# Substitutions in a minibinder against a Stappia histidine kinase

The target was a histidine kinase from Stappia sp., or possibly one domain of it.

Target sequence: MRNAFLVLALSIGFPTGSTAFAMDADQRSASGTAQLSAGEIERRRTKLRTQSAGASASRLRADVIELAKLAKAHVADVGPSQAVRDFADREWTRLANGLHLWGVTMTGESWFDMGHPELVGTNASAMSDIEGRYWARLARESAEGTGKAVFSLVFPHPRTRQSATGYHTCFLMPDRIRILCAGAFEDKNG

Starting minibinder sequence: MTKLEKLQARAIKAFLKFIKVFKKVKKKKKKGGDPSEDDEEELDEAADEYEELKNEYLEEMKKENE

The two are predicted to dock like this:
């Protein structure tokens, strides 16, 4: 009972003078949690670059969440146009454990893919992985929060020609049209 | 269609064929059977064709972006 009164009293729109609620909820979220510094982005991206090969499924799931978070923070830091140019550079493409970025639009058009550049500019909505999963739909559902936050896809590994399970998570770019995803592949033998 | 668009369409078709052949071979192995020599050759040919067409597309795209 008393907790409900305290929360209600703090959450009802007091002006700037009731700064404890605003500082705890809104200002801390806006200034401290929502935007990482360029140095923090670089440091955390470097950790993803230098990780050991052969990461477990649980580590790969955590790593794609981290990469997506860093990419989103980079978009906020330098703006979407500069961020997209950066994502094609070595600093974002030389990551451990097959960590990578890719993108489709809300309507399934591929707009960014360093591993499958032939797809860019085509609509991938009718394309599916080895298991019949439609990655453009899964990416939209992940970005919208209407499906699994992290989803899996299975593809032939280009070098080993064995099936490789990958983990992916996605967010909506500021234009609310492009979806950017982070992915990684399981590699049992490295 | 332009040359680039034709190469792109061929690369995509080869990619989707590679996925299809891979799925067929994987399904046979999962059932405990042995894929035929023809099935393994089809898989190798599909993979090689996709890599070749993808590389041709990439080379043509690079020329148009110079």
């Amino acid at each position: 009972m008393r907790n409900a009164f305290l929360v209600l009293a703090l959450s009802i729109g007091f002006p700037t003078g009731s700064t404890a609620f605003a500082m705890d909820a809104d200002q801390r979220s806006a200034s401290g949690t929502a935007q990482l510094s360029a140095g923090e982005i670089e440091r955390r991206r470097t950790k993803l670059r230098t990780q050991s090969a052969g990461a477990s499924a649980s580590r790969l799931r955590a790593d794609v969440i981290e990469l997506a978070k860093l990419a989103k923070a980079h978009v906020a830091d330098v703006g979407p146009s500069q961020a997209v140019r950066d994502f094609a550079d070595r600093e974002w493409t030389r990551l451990a454990n097959g960590l990578h970025l890719w993108g489709v639009t809300m309507t399934g058009e591929s707009w960014f893919d360093m591993g499958h550049p032939e797809l860019v500019g085509t609509n991938a909505s009718a394309m599916s992985d080895i298991e019949g999963r439609y990655w453009a739909r899964l990416a939209r559902e992940s970005a919208e929060g209407t499906g699994k936050a992290v989803f899996s896809l299975v593809f032939p590994h280009p070098r080993t020609r064995q099936s490789a399970t990958g983990y992916h998570t996605c967010f909506l770019m500021p234009d609310r049209i492009r979806i950017l995803c982070a992915g990684a592949f399981e590699d049992k033998n490295g | 269609m332009t040359k680039l668009e034709k190469l792109q369409a061929r690369a995509i078709k080869a990619f989707l064929k590679f996925i299809k052949v891979f799925k067929k071979v994987k399904k046979k192995k999962k059932k405990g059977g042995d894929p035929s020599e023809d099935d393994e050759e089809e898989l190798d040919e599909a993979a090689d064709e996709y890599e070749e067409l993808k590389n041709e597309y990439l080379e043509e795209m690079k020329k148009e972006n110079e």

All structures and outcomes described here were predicted by computation, and none was measured.

## Round 1

After Gln8Asn, Ile12Phe and Glu51Lys in the binder, predicted affinity was lower than for the starting design, which remained the reference. Gln8, in the first helix, had hydrogen-bonded to the backbone of target Glu118 and Val120, whereas the shorter Asn only grazed them. Phe12 traded target Glu118 for Met127, and Lys51, in the second helix, placed a positive charge near target Arg161. Lost hydrogen bonds and charge repulsion were both plausible causes.

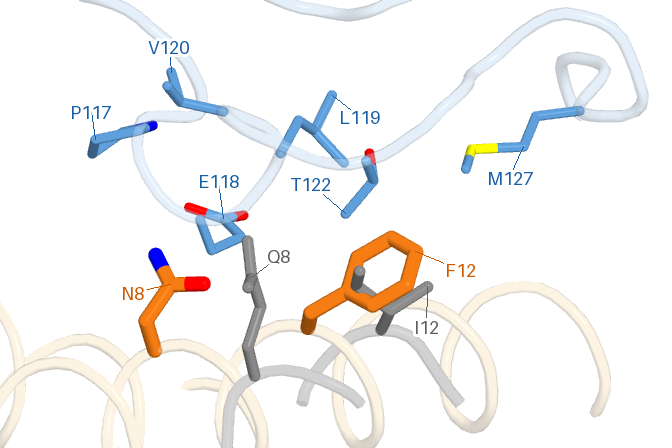
Ile12Phe and Gln8Asn near target Glu118, Leu119, Val120 and Met127, with old side chains in gray, new ones in orange and target residues in blue. Only one of the repeated predictions is pictured each time, with dashes for its possible hydrogen bonds; the text counts only contacts that most of the models share.

## Round 2

The modeled complex suggested that Phe18Met, Ile19Val and Phe22Ile, all in the first helix, loosened binding relative to the reference. Met18 still met target Pro156, but Val19 kept Ile130 while losing Phe155 and Pro156. Ile22 no longer reached the target strand from Arg161 to Ser163. Reduced hydrophobic coverage may have been responsible, although no single substitution was isolated.

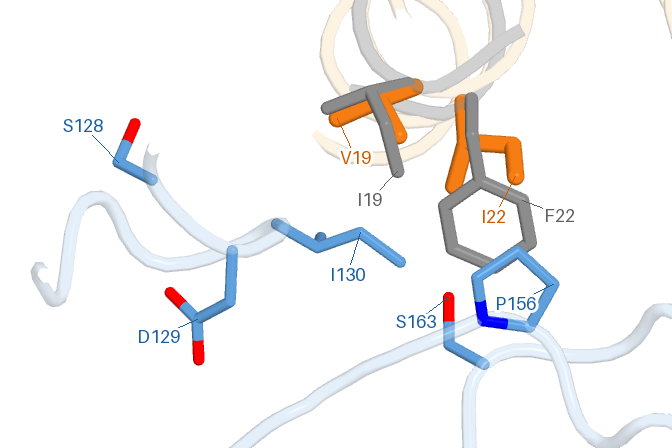
Phe22Ile and Ile19Val near target Ile130, Pro156 and Ser163, with the old binder superposed on the new pose.

## Round 3

Lys23Leu and Asp44Asn left the binder's predicted hold looser than that of the reference. Lys23 had rested against target Ile130, which Leu scarcely reached despite being hydrophobic. In the second helix, Asn44 replaced a salt bridge to target Arg161 with a hydrogen bond. Binder Leu16 and Ile19 also lost contact with target Met127 and Phe155, respectively, so the cost may have extended beyond the substituted sites.

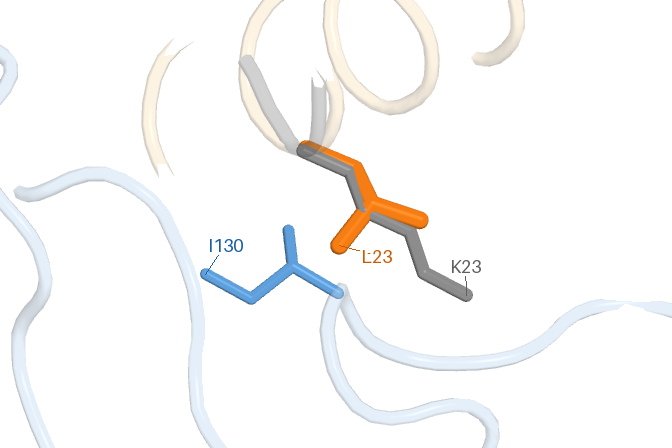
Lys23Leu beside target Ile130.

## Round 4

According to the prediction, Ile12Val and Phe15Tyr made the binder better at holding the target, and this variant became the reference. Val12 retained target Glu118 and Leu119 but gave up Thr122. One helical turn away, Tyr15 kept target His116 and exchanged Phe155 for Leu119, while binder Lys26 gained contact with target Ile130. The smaller side chain at position 12 may have let the helix settle more favorably, but the two contributions could not be separated.

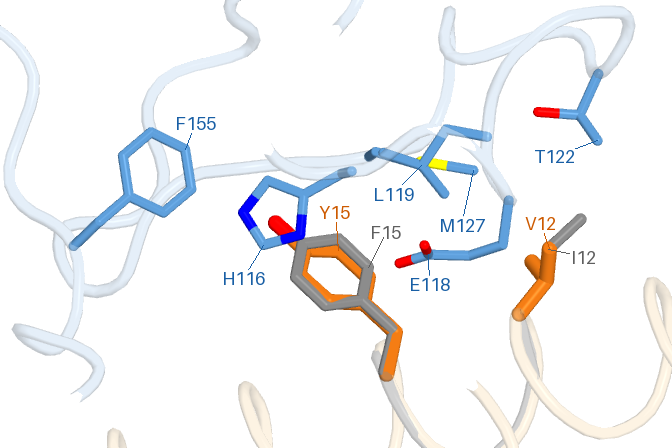
Ile12Val and Phe15Tyr near target His116, Glu118, Leu119, Thr122 and Phe155, with the old binder superposed on the new pose.

## Round 5

Phe22Leu, Asp44Ala and Asn65His rendered the binder about as potent as the reference in the model, and were not retained. Leu22 stayed against target Ile130 and Pro156 but lost Arg161, Gln162 and Ser163. Ala44 forfeited the salt bridge to target Arg161, and position 65 made no lasting contact before or after. The lost interactions appeared dispensable, perhaps because binder Asp48 still paired with Arg161.

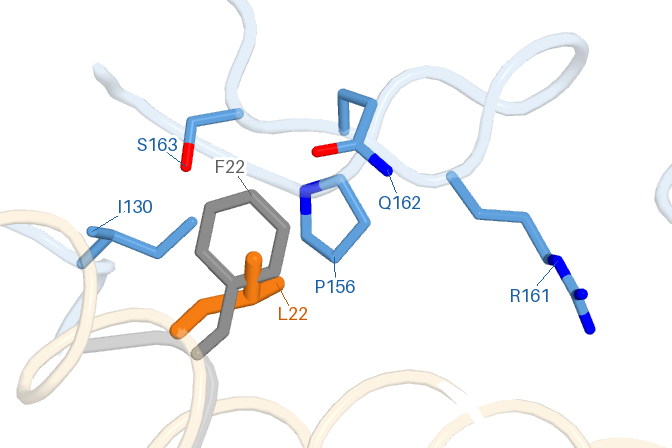
Phe22Leu near target Ile130, Pro156 and Arg161 to Ser163.

## Round 6

If Phe22Ala, Asp44Ala and Leu58Phe were made, predicted binding would probably be about the same, so the reference stood. Ala22 touched only target Ile130, Ala44 brushed Arg161, and Phe58 lost the contact that Leu had made with Pro117. Binder Lys54 and Tyr57 took up contact with Pro117, possibly compensating. Neither a ring at position 22 nor a charge at position 44 seemed essential.

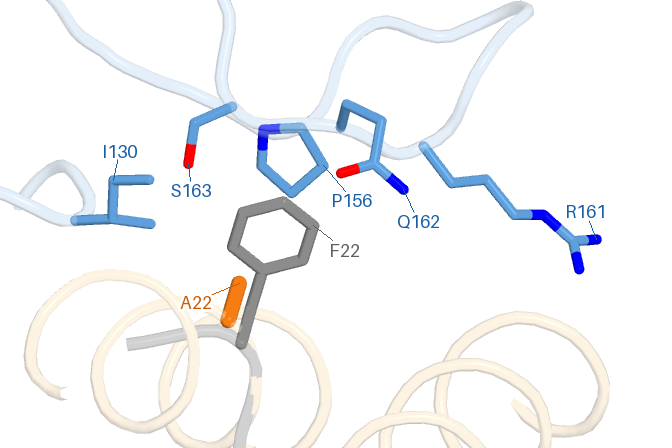
Phe22Ala near target Ile130, Pro156 and Arg161 to Ser163.

## Round 7

After Phe22Glu and Asp44Tyr, predicted affinity was far below that of the reference. The variant could not be placed reliably on the target, so its contacts were unknown. Since Ala had been tolerated at both positions, the incoming side chains were the likelier problem. Glu may have been unfavorable beside the nonpolar target Ile130 and Pro156, or Tyr too bulky beside Arg161.

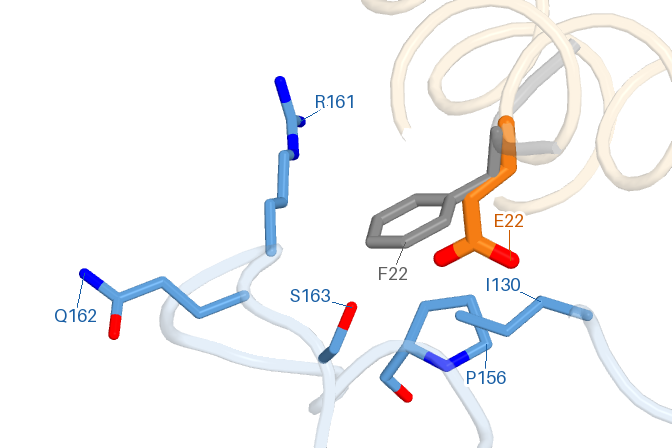
Phe22Glu near target Ile130, Pro156 and Arg161, with the variant superposed on the earlier design's pose.

## Round 8

The modeled complex suggested that Glu37Pro and Glu60Gln did not appreciably change binding, and the reference was kept. Neither position in the second helix engaged the target consistently, before or after. Proline can disrupt a helix, but position 37 lay at the start of this one, where it is usually accommodated.

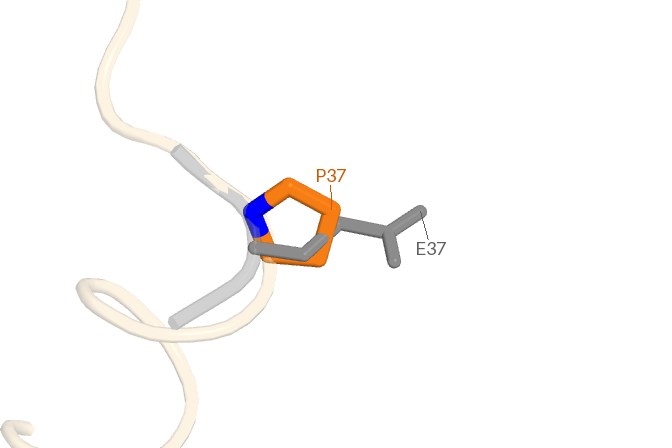
Glu37Pro, with no target residue near enough to be drawn.

## Round 9

Asp44Trp, Tyr57Leu and Asn65Tyr left the predicted hold looser than that of the reference. Trp44 lay against target Arg161 without the salt bridge. Leu57 still met target Glu118, although binder Lys54 no longer lay against that residue. Tyr65 gained contact with target Asn3 and Leu6, which brought no net benefit. As in round 7, an aromatic residue at position 44 accompanied a decline, but losing the ring at position 57 could also have mattered.

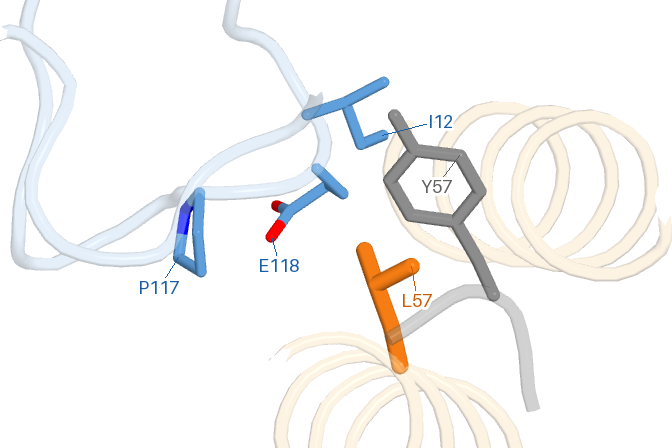
Tyr57Leu near target Ile12, Pro117 and Glu118.

## Round 10

According to the prediction, Tyr15Phe, Lys23Gln and Asn65Ala made the binder essentially no better or worse at holding the target, and the reference stood. Phe15 kept target His116 and Leu119 and regained Phe155. Gln23 stayed against target Ile130 and added hydrogen bonds to the backbone of Asp129 and Ile130, while Ala65 remained off the interface. Either aromatic residue thus seemed acceptable at position 15, hinting that Val12 had mattered in round 4, unless Gln23 masked a loss here.

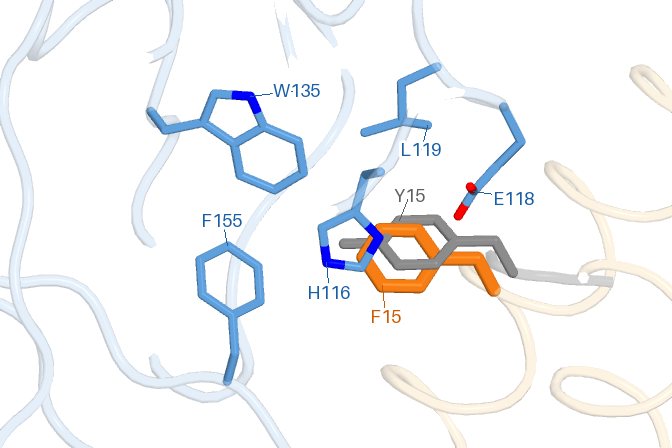
Tyr15Phe near target His116, Leu119, Trp135 and Phe155.

## Round 11

Lys23Gln and Glu42Ala rendered the binder about as potent as the reference in the model, and this variant was set aside. Gln23 kept contact with target Ile130 and hydrogen-bonded to Ser128 and the Asp129 backbone, as suited an amide facing a loop. Position 42 stayed clear of the target, and binder Glu51 gained a salt bridge to target Arg161. The added polar contacts gave no clear benefit, perhaps because they merely replaced interactions with water.

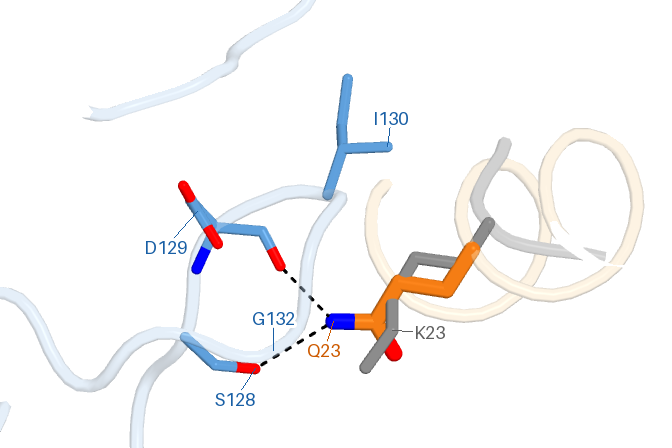
Lys23Gln beside target Ser128, Asp129, Ile130 and Gly132.

## Round 12

If Leu16Phe, Lys54Ser and Leu58Gly were made, predicted binding would probably be severely compromised relative to the reference. Phe16 met target Met127, as Leu had, but binder Val12 lost target Leu119. Ser54 hydrogen-bonded to target Glu118 but lacked the bond that Lys had made to the Gly115 backbone. Gly58 lost target Pro117, a loss tolerated in round 6, although glycine also tends to destabilize helices. Any of the substitutions could have contributed.

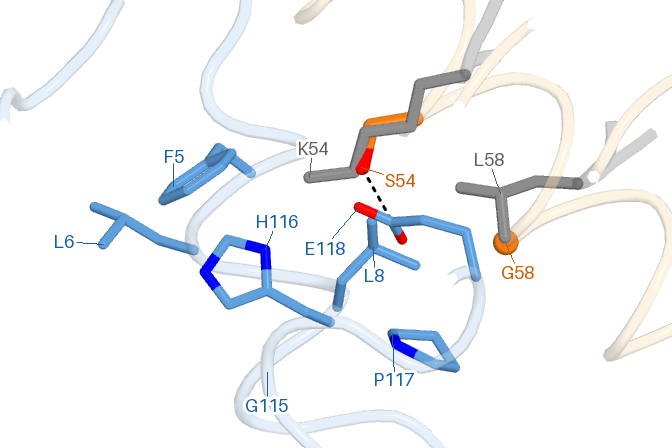
Lys54Ser and Leu58Gly near target Gly115, His116, Pro117 and Glu118.

## Round 13

After Phe18Val, Lys23Gln and Tyr57Phe, predicted affinity was higher, and this variant became the reference. Val18 only skimmed target Pro156, against which Phe had rested, and Phe57 preserved the contact with target Glu118. Gln23 again hydrogen-bonded to target Ser128 and the Asp129 backbone, and the salt bridge between binder Glu51 and target Arg161 reappeared. Those interactions had also arisen in round 11 without a gain, which pointed to Val18, Phe57 or the combination. The contacts did not explain the improvement.

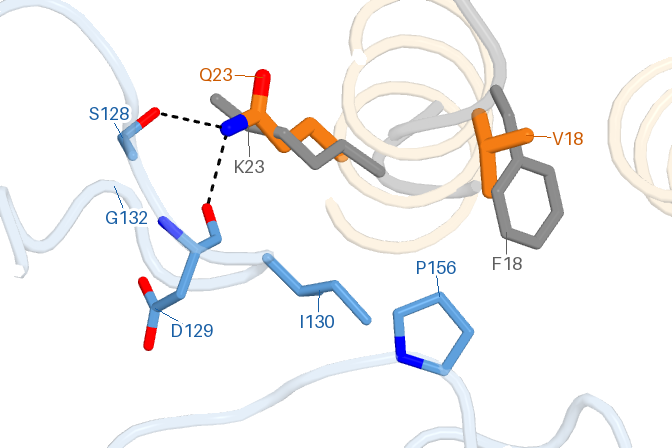
Lys23Gln and Phe18Val near target Ser128, Asp129, Ile130 and Pro156.

## Round 14

The modeled complex suggested that Pro35Lys and Ala47Thr left binding about the same, and neither was carried forward. Pro35, in the loop between the helices, had been off the interface, and Lys made only a glancing contact with target Gln162. Thr47 lay against target Arg161 as Ala had, suggesting room for a slightly larger side chain.

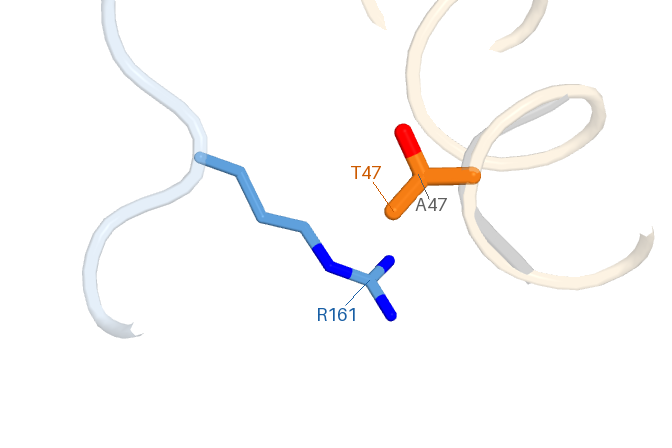
Ala47Thr beside target Arg161.

## Round 15

Val18Met and Lys31Glu left the predicted hold much as it was, so the reference stood. Met18, like Val, only skirted target Pro156, and position 31 stayed away from the target with either charge. The tolerance of Met18 suggested that the decline in round 2 had come from its companion substitutions, although the background differed.

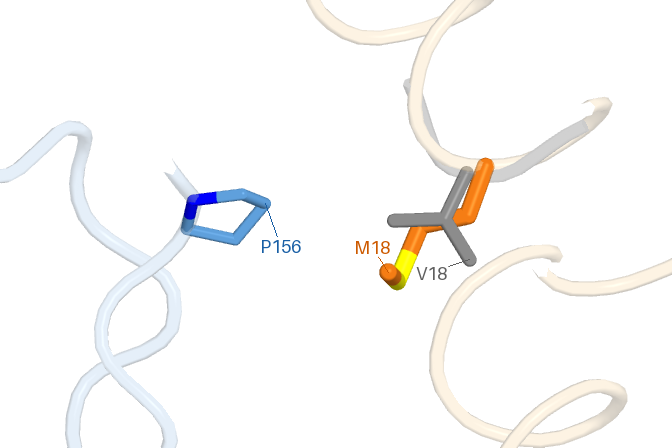
Val18Met beside target Pro156.

## Round 16

According to the prediction, Val12Ile, Leu16Phe and Val18Ala made the binder far worse at holding the target than the reference. Ile12 exchanged target Glu118 for Met127, Phe16 added Ala126 to its Met127 contact, and Ala18 lost touch with Pro156. Binder Tyr15 moved from target His116 and Leu119 to Met127 and the Ser128 backbone, and binder Ile19 lost Pro156. Added bulk at positions 12 and 16 may have displaced the first helix. Phe16 had also featured in the steep decline of round 12, but was never tested alone.

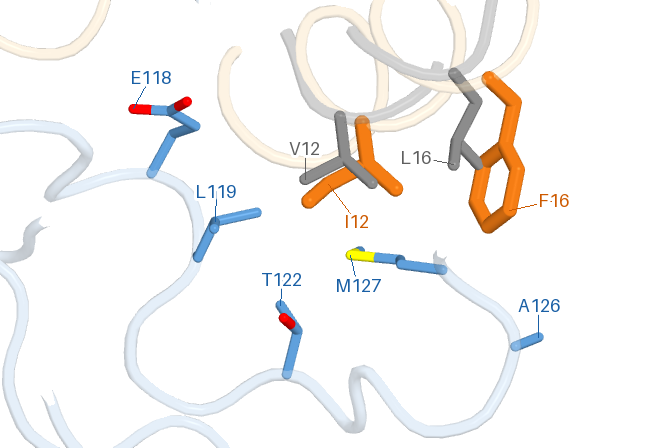
Val12Ile and Leu16Phe near target Glu118, Leu119, Ala126 and Met127, with the old binder superposed on the new pose.

## Final design and target preferences

The best design was that of round 13, carrying Ile12Val, Phe15Tyr, Phe18Val, Lys23Gln and Tyr57Phe. It was predicted to bind far better than the starting design, and its interface was modeled with confidence.

Final sequence: MTKLEKLQARAVKAYLKVIKVFQKVKKKKKKGGDPSEDDEEELDEAADEYEELKNEFLEEMKKENE

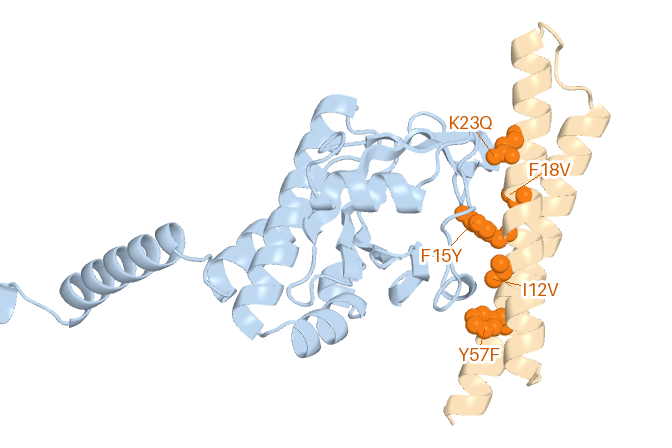
The final complex, with the target in pale blue, the binder in pale orange and side chains that differ from the start as orange spheres.

Around target Gly115 to Val120, the predictions favored keeping the hydrogen bonds of binder Gln8, Tyr50 and Lys54, with a compact Val at position 12 and aromatic residues at 15 and 57. Further along the first helix, they favored Leu16 against target Met127 and Ile19 against Phe155 and Pro156. Position 18 did well with Val or Met, and position 22 accepted Phe, Leu or Ala. Binder Gln23 and Lys26 complemented the target loop from Ser128 to Glu131, although Gln23 showed no independent benefit. Target Arg161 was met by binder Asp44, Asp48 and Glu51, of which Asp44 could give way to Ala.

With the caveat that substitutions were always tested in groups, the predictions argued against Phe at positions 12 and 16, Glu at 22, large aromatics at 44, a positive charge at 51 and Gly at 58. They also disfavored shortening the side chains at positions 8, 19 and 54.